# Fitting a nanobody to a carbohydrate deacetylase

This site on a carbohydrate deacetylase poses a mixed chemical problem. Its helices and loops present nonpolar side chains, histidines, charges and exposed backbone. A binder must cover the nonpolar surface while offering partners to the polar groups it takes out of water.

Target sequence: MIKLIVNADDFGLTEGTNYGIIDGHINGLVNSTTMMMNMPGTEHAVHLAKEYKTLGVGVHLVLTAGKPLLGDVPSLVSSDGLFHKQSVVWEGKVNPEEVEREWTAQIEKFLSYGLKPTHLDSHHHVHGLPILHDVLERLAATYNVPIRRCEEERAVRPFSDLFYSDFYADGVTEDYFVKLKERVQGEQTVEIMVHPAYIDPELVKRSSYVMDRVKELRILTESELPEGIELVKF

Starting nanobody: QLQLVESGGGLVQAGGSMRLSCAASGFTFLAAMGWHRQAPGKQRELVAKIVDGPTYYDDSVKGRFTISRDNTKNTVYLQMNSLKVEDTAVYYCAAILEMYDQEPDYWGQGTQVTVSS

Modelled complex:
Amino acid sequence: MIKLIVNADDFGLTEGTNYGIIDGHINGLVNSTTMMMNMPGTEHAVHLAKEYKTLGVGVHLVLTAGKPLLGDVPSLVSSDGLFHKQSVVWEGKVNPEEVEREWTAQIEKFLSYGLKPTHLDSHHHVHGLPILHDVLERLAATYNVPIRRCEEERAVRPFSDLFYSDFYADGVTEDYFVKLKERVQGEQTVEIMVHPAYIDPELVKRSSYVMDRVKELRILTESELPEGIELVKF
Amino acid sequence: QLQLVESGGGLVQAGGSMRLSCAASGFTFLAAMGWHRQAPGKQRELVAKIVDGPTYYDDSVKGRFTISRDNTKNTVYLQMNSLKVEDTAVYYCAAILEMYDQEPDYWGQGTQVTVSS
């Protein structure tokens, strides 16, 4: 029996994103999501998380979109006060002590709403950079939660045995979940990263991955799991 | 050589119309294109953005400005109607290379739009 986690990233990005994630949960395969704490849809997402308690909710830690929560993290922002693009972060130019403070603030904001996170991951998967992975591992230990598995890195407390990010763009296919049986050996927990949404103007402003999110939502709501695969309950 | 070239700016009376063009050359793929503007003493702000179909407009220009894209030329247009003095700014064309990114990778040189009362 494969244990499946379908995690909708970007909870909180916009209200249209939030509603799409909830629809994917109620009517589809989405059983997990991670919330961004610095976005215009964050408080709306908090409200939905409290209403739909069967949805597992973790923290989607951010370094590459919007503004930091903290005002005194100069290595994390460009001159306009916005976070650096992911390309700059991948060059390793950010101060890991400032990252730890900012990500701590994001986790603490999540907790301040009375929510308990199921796990941690990061927007644009920036914790795949080793120095940032170390930061995330320390935070996971501090808050006693698992983290999204990096490809070949070994998380001390992984959220799943396997992590796939290829349900994305051209990889969004109607037979994706049927074919998972061919990729997974034995009884393993598998996380699939997904990005369903309804489109709103704020989403178009904040992302260039737009129409494919609608395709993801359709496929996630129309797919049925084959025998031998079941959703993890949270 | 990767380039964004704006054209069409200039002086126009309030209530008038103007069309800006931005031709992108040397790019094999563009996820999105858009227009930003910078008024004197202000930060550069996003005015309009087009992805693959869907569009975004700043509230200050909704109903007055229209962004469009020529599917064959990597060219984006900004039709500006009912222009106001407050629309006076340098307008920059911007391009985003990757589908998930929010922020532009390339900028044009900018073209001045001046709206007189």

Numbering is sequential along each chain and follows no antibody scheme. All mutations are in the nanobody. Every structure and outcome here is computed, and none has been confirmed by experiment.

## 1. K49N + Y100T + P104S

In CDR2, K49 hydrogen-bonds to the backbone of target V204, K205 and S207. In CDR3, Y100 hydrogen-bonds to target D10 and H123 and lies against H123, H124, H195 and Y209, while P104 grazes target K85.

The design ranks far worse than the start. It has no reliable predicted pose, so contacts cannot show which mutation is responsible.

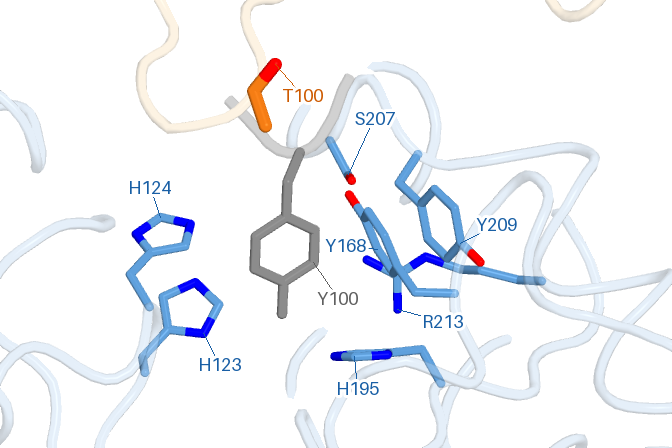
Y100T laid onto the earlier pose, with the old side chain gray, the new one orange and target residues, including H123, H124 and Y209, blue. Only one of the repeated predictions is pictured each time, with dashes for its possible hydrogen bonds; the text counts only contacts that most of the models share.

## 2. P54V + Y100A

P54 in CDR2 rests on target V204, V210 and M211, and Y100 sits among the target's histidines.

The ranking hardly moves, and the start is retained. V54 keeps target V204 and M211, while A100 makes a backbone hydrogen bond to target H124. The tyrosine ring appears dispensable despite its contacts, unless P54V compensates for its loss.

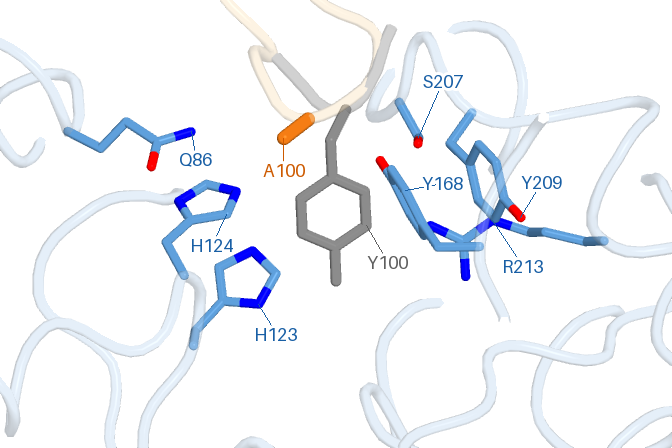
Y100A beside target H123, H124 and Y209.

## 3. K49W + Y100E

An indole replaces the lysine that bonds to the target backbone, and a carboxylate replaces the ring beside the histidines.

This pair underperforms badly in silico and cannot be placed with confidence. Since the ring seems expendable in design 2, suspicion falls on K49W, though neither mutation is isolated.

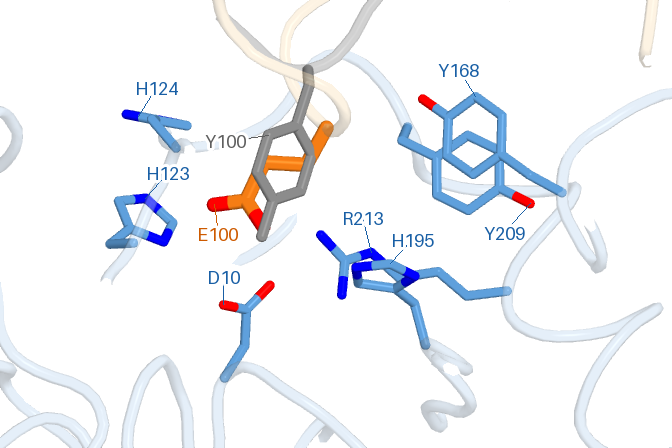
Y100E near target D10, H123 and H124.

## 4. M99K

M99 in CDR3 pairs its backbone with that of target S208 and Y209, and leans on Y209.

The mutation ranks better, giving a new best design so far. K99 keeps those contacts and adds a salt bridge to target D212. The charge pair probably explains the gain, even as binder D101 loses its hydrogen bond to target Q86 and its backbone pairing with S208.

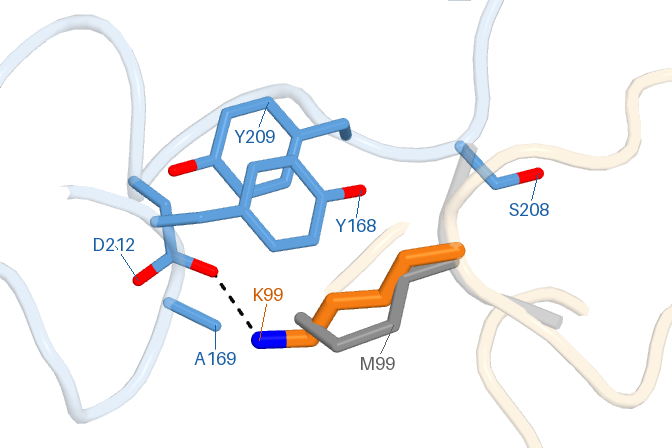
M99K with target S208, Y209 and D212.

## 5. K99Y

Tyrosine replaces the lysine that pairs with target D212.

The swap is expected to hurt, so K99 stays. Y99 preserves the backbone pairing and spreads across target Y168, A169, S208 and Y209, but the salt bridge is gone. Charge complementarity seems worth more here than wider packing.

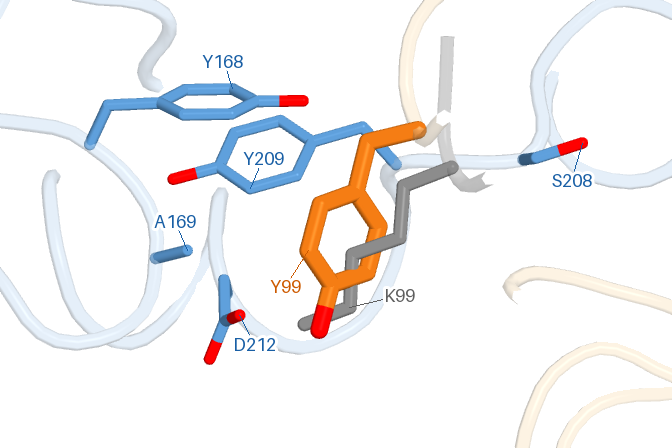
K99Y with target Y168, A169, Y209 and D212.

## 6. D101L + Q102E

In CDR3, D101 makes a backbone hydrogen bond to target S208, while Q102 only brushes target A65 and R206.

This design outperforms the best so far by a wide margin in silico, and both mutations are carried forward. L101 keeps the backbone bond, and E102 hydrogen-bonds to target H123 and H124. A carboxylate suits histidine donors, making Q102E the likelier contributor, although the two mutations are not separated.

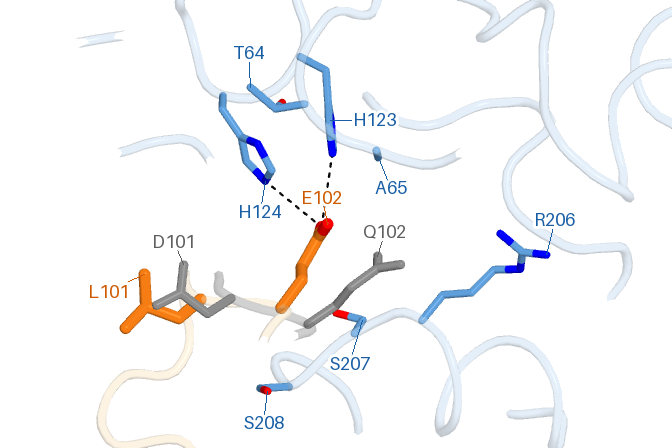
D101L + Q102E near target H123, H124 and S208.

## 7. A31N + V51Y

A31 in CDR1 scarcely reaches target S208. V51 in CDR2 nestles against target V204, S208 and V210.

Together the mutations rank far worse, and no dependable pose emerges. Tyrosine may be too large for the space valine fills, but A31N could also contribute.

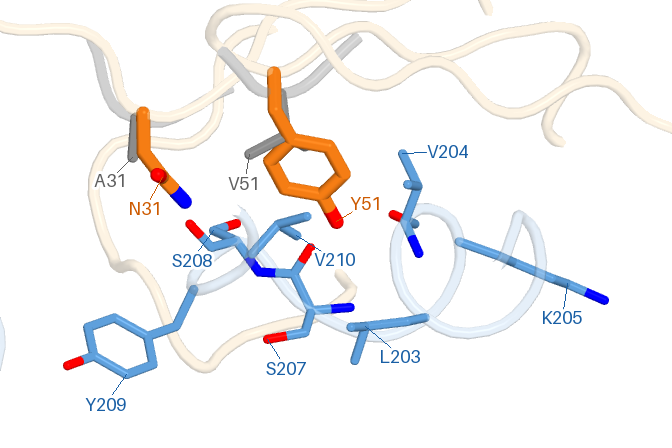
A31N + V51Y laid onto the earlier pose near target V204, S208 and V210.

## 8. P54L + Y100E + L101D

P54 now touches target I199, V210 and M211. Y100 bonds through its backbone to target Q86 and Y168, as L101 does to target S208.

The combination ranks better and becomes the best design so far. L54 covers target I199, V204 and M211, and the E100 backbone bonds to target Q86 and H124. The restored D101 bonds to target Q86, while binder D52 gains a hydrogen bond to the target M211 backbone.

Leucine plausibly fills the nonpolar patch better, though the credit cannot be divided. The tolerance of E100 here also strengthens the case against K49W in design 3.

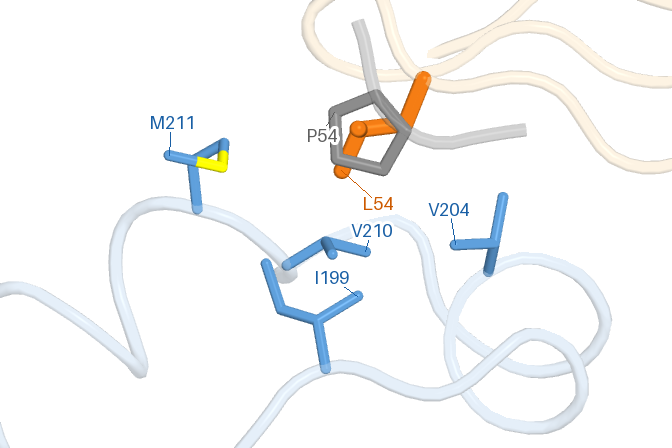
P54L against target I199, V204, V210 and M211.

## 9. L54H + D105N

L54 lies on the nonpolar patch, and D105 in CDR3 forms a salt bridge with target K85.

These mutations are expected to hurt severely. H54 keeps target I199 and M211 but loses V204, and N105 makes no lasting contact. Poorer packing, the missing charge pair or both could account for the drop.

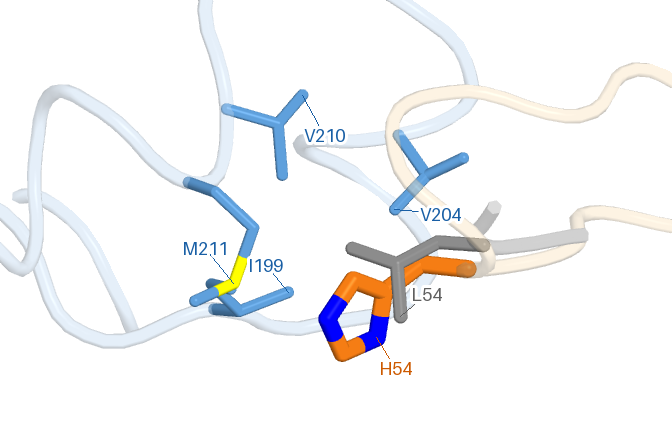
L54H beside target I199, V204 and M211.

## 10. D52R + E100Q + D105P

D52 in CDR2 touches target M211 and bonds to its backbone. E100 makes backbone bonds to target Q86 and H124, and D105 pairs with target K85.

The design ranks far worse, with its placement uncertain. Removing these carboxylates may cost the polar contacts of binder positions 52 and 105, and proline may distort CDR3.

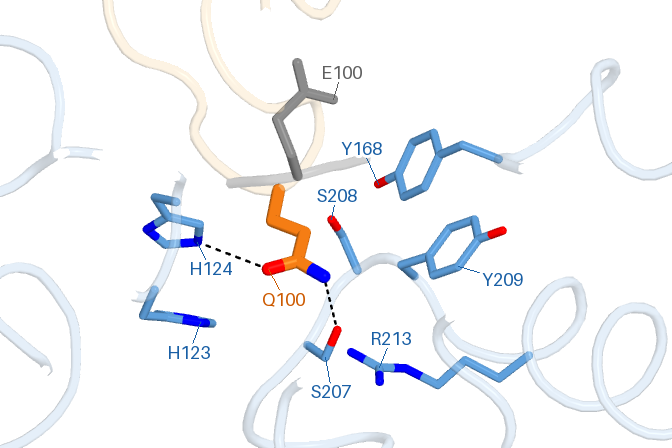
E100Q near target H123, H124 and Y168.

## 11. K49S + D101N

K49 bonds to the backbone of target V204, K205 and S207. D101 bonds to target Q86 and, through its backbone, to S208.

In silico, the pair underperforms heavily. S49 merely skims target V204, and N101 loses the bond to target Q86. Serine is probably too short to replace an amine that reaches backbone carbonyls at a helix end, though D101N may share the blame.

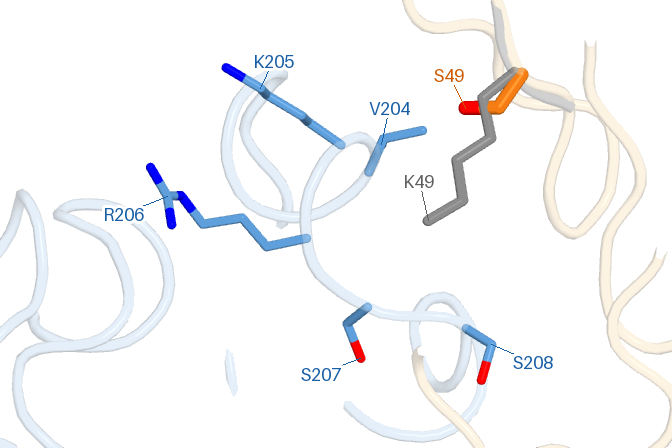
K49S facing target V204, K205 and S207.

## 12. D52F

This mutation alone replaces the aspartate that bonds to the backbone of target M211.

It ranks far worse, and the complex has no trustworthy pose. Phenylalanine is bulky and lacks aspartate's hydrogen-bond acceptors, which suggests that this position needs a small polar side chain.

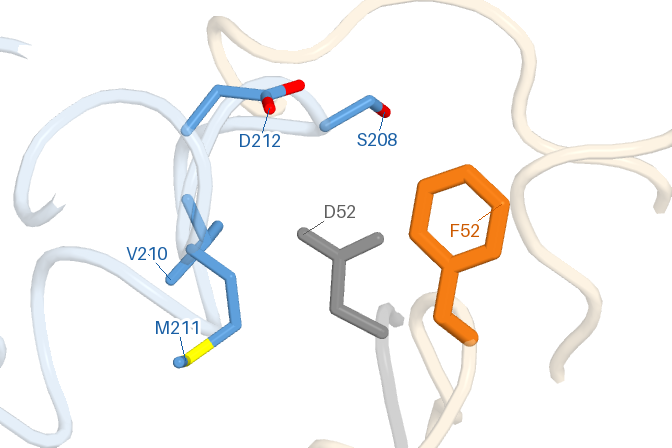
D52F laid onto the earlier pose near target V210, M211 and D212.

## 13. E102D

E102 hydrogen-bonds to target H123 and rests against H124.

The shorter acid ranks about the same, and E102 is kept. D102 bonds instead to target H124 and the S208 backbone, and touches R206. Alternative partners apparently make up for its reduced reach.

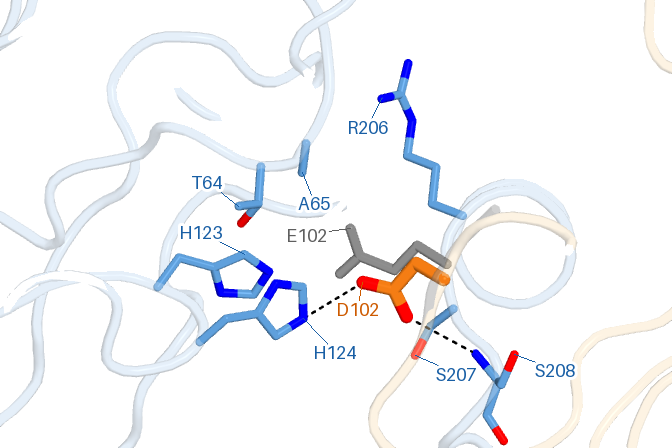
E102D among target H123, H124, R206 and S208.

## 14. D52W + T55W + Y56E

In CDR2, D52 engages target M211, T55 lightly contacts target V204, and Y56 lies across target V204 and K205.

The design falls far below the best so far in the ranking, with no convincing pose. Bulk at position 52 could be enough, judging by D52F, so little can be inferred about the other mutations.

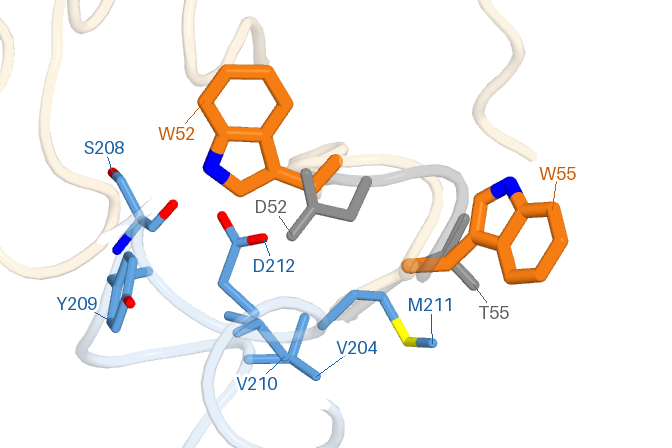
D52W + T55W laid onto the earlier pose near target V204 and M211.

## 15. D52H + Y56Q + D105Q

The outgoing residues contact target M211, the V204 and K205 pair, and K85, respectively.

Replacing them is expected to hurt greatly, and the predicted pose is unreliable. All the replacements are polar, so polarity alone seems no substitute for the original shapes and charges.

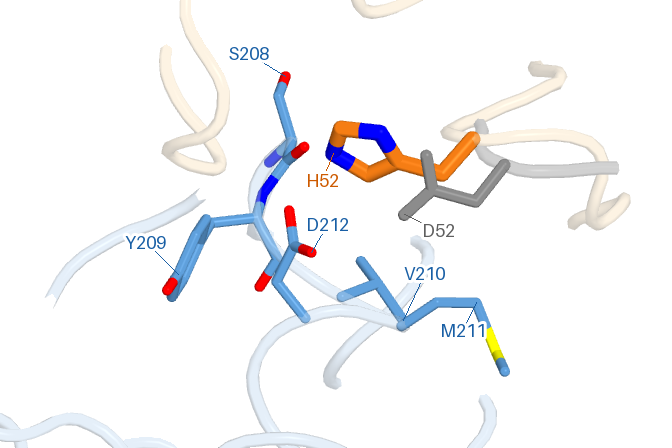
D52H laid onto the earlier pose beside target V210, M211 and D212.

## 16. V51A + K99R + E102D

V51 fits against target V204, S208 and V210. K99 engages target Y209 and D212, and E102 meets target H123 and H124.

Although each change is conservative, the design ranks far worse. A51 loses steady contact, R99 keeps the salt bridge but leaves target Y209, and D102 touches target R206 instead of the histidines. Because E102D alone is neutral, V51A, K99R or their combination with it probably causes the loss.

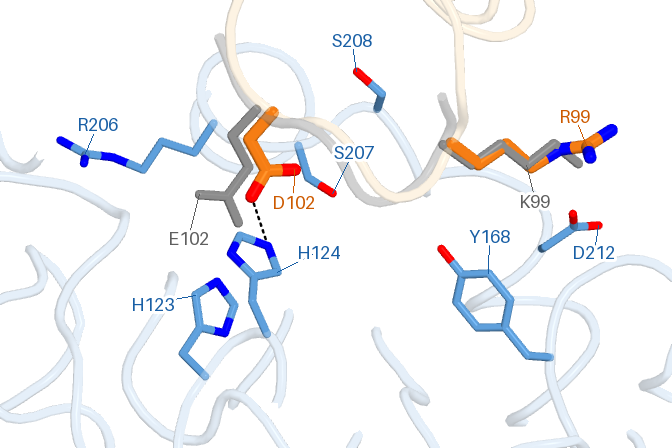
K99R + E102D with target H123, H124, R206 and D212.

## 17. Y56E

The ring of Y56 covers target V204 and K205.

Glutamate underperforms sharply in silico, leaving no credible pose. An acid might seem suited to a neighbouring lysine, but the likelier need is a broad surface against valine and the lysine's hydrocarbon stem.

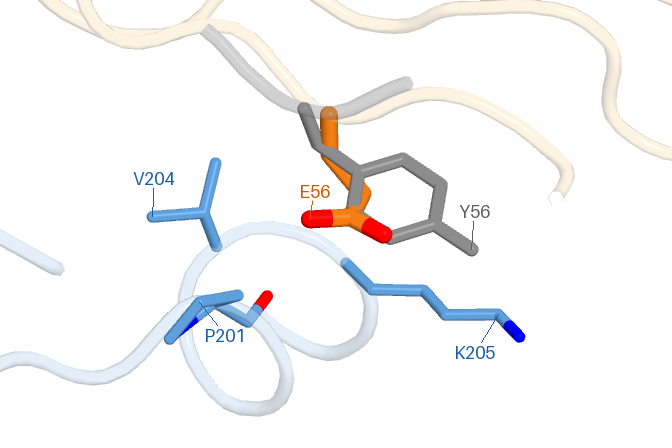
Y56E beside target P201, V204 and K205.

## What this target wants from a binder

Design 8 is the best overall. It ranks far better than the start and has a confidently predicted interface. Its net mutations are P54L + M99K + Y100E + Q102E.

Final nanobody: QLQLVESGGGLVQAGGSMRLSCAASGFTFLAAMGWHRQAPGKQRELVAKIVDGLTYYDDSVKGRFTISRDNTKNTVYLQMNSLKVEDTAVYYCAAILEKEDEEPDYWGQGTQVTVSS

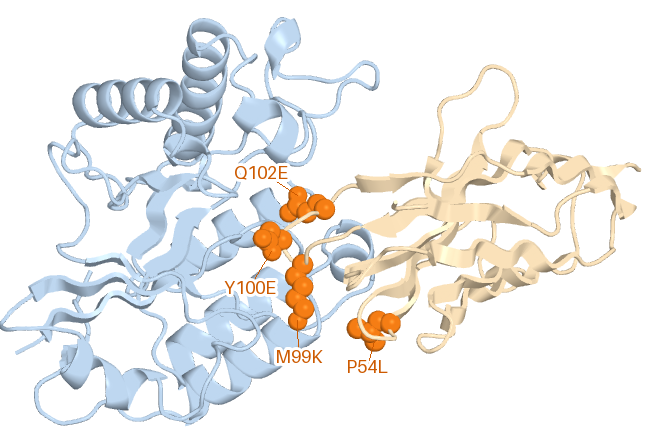
The final complex, with the target pale blue, the binder pale orange and side chains that differ from the start as orange spheres.

In CDR2, the predictions favor nonpolar cover for target I199, V204, V210 and M211, supplied by compact V51, aliphatic L54 and aromatic Y56. Alongside these, the long amine of K49 and the short acid D52 provide hydrogen bonds to the target backbone.

In CDR3, they favor lysine at 99 opposite target D212, an acid of either length at 102 beside the histidines, and aspartate at 105 opposite target K85. Position 100 can contribute through its backbone and appears not to need a ring.

Single mutations argue most directly against a bulky ring at 52, an acid at 56 and loss of the positive charge at 99. Combined mutations suggest, less firmly, that a design should also avoid replacing K49, resizing V51, making 54 polar or neutralizing D105.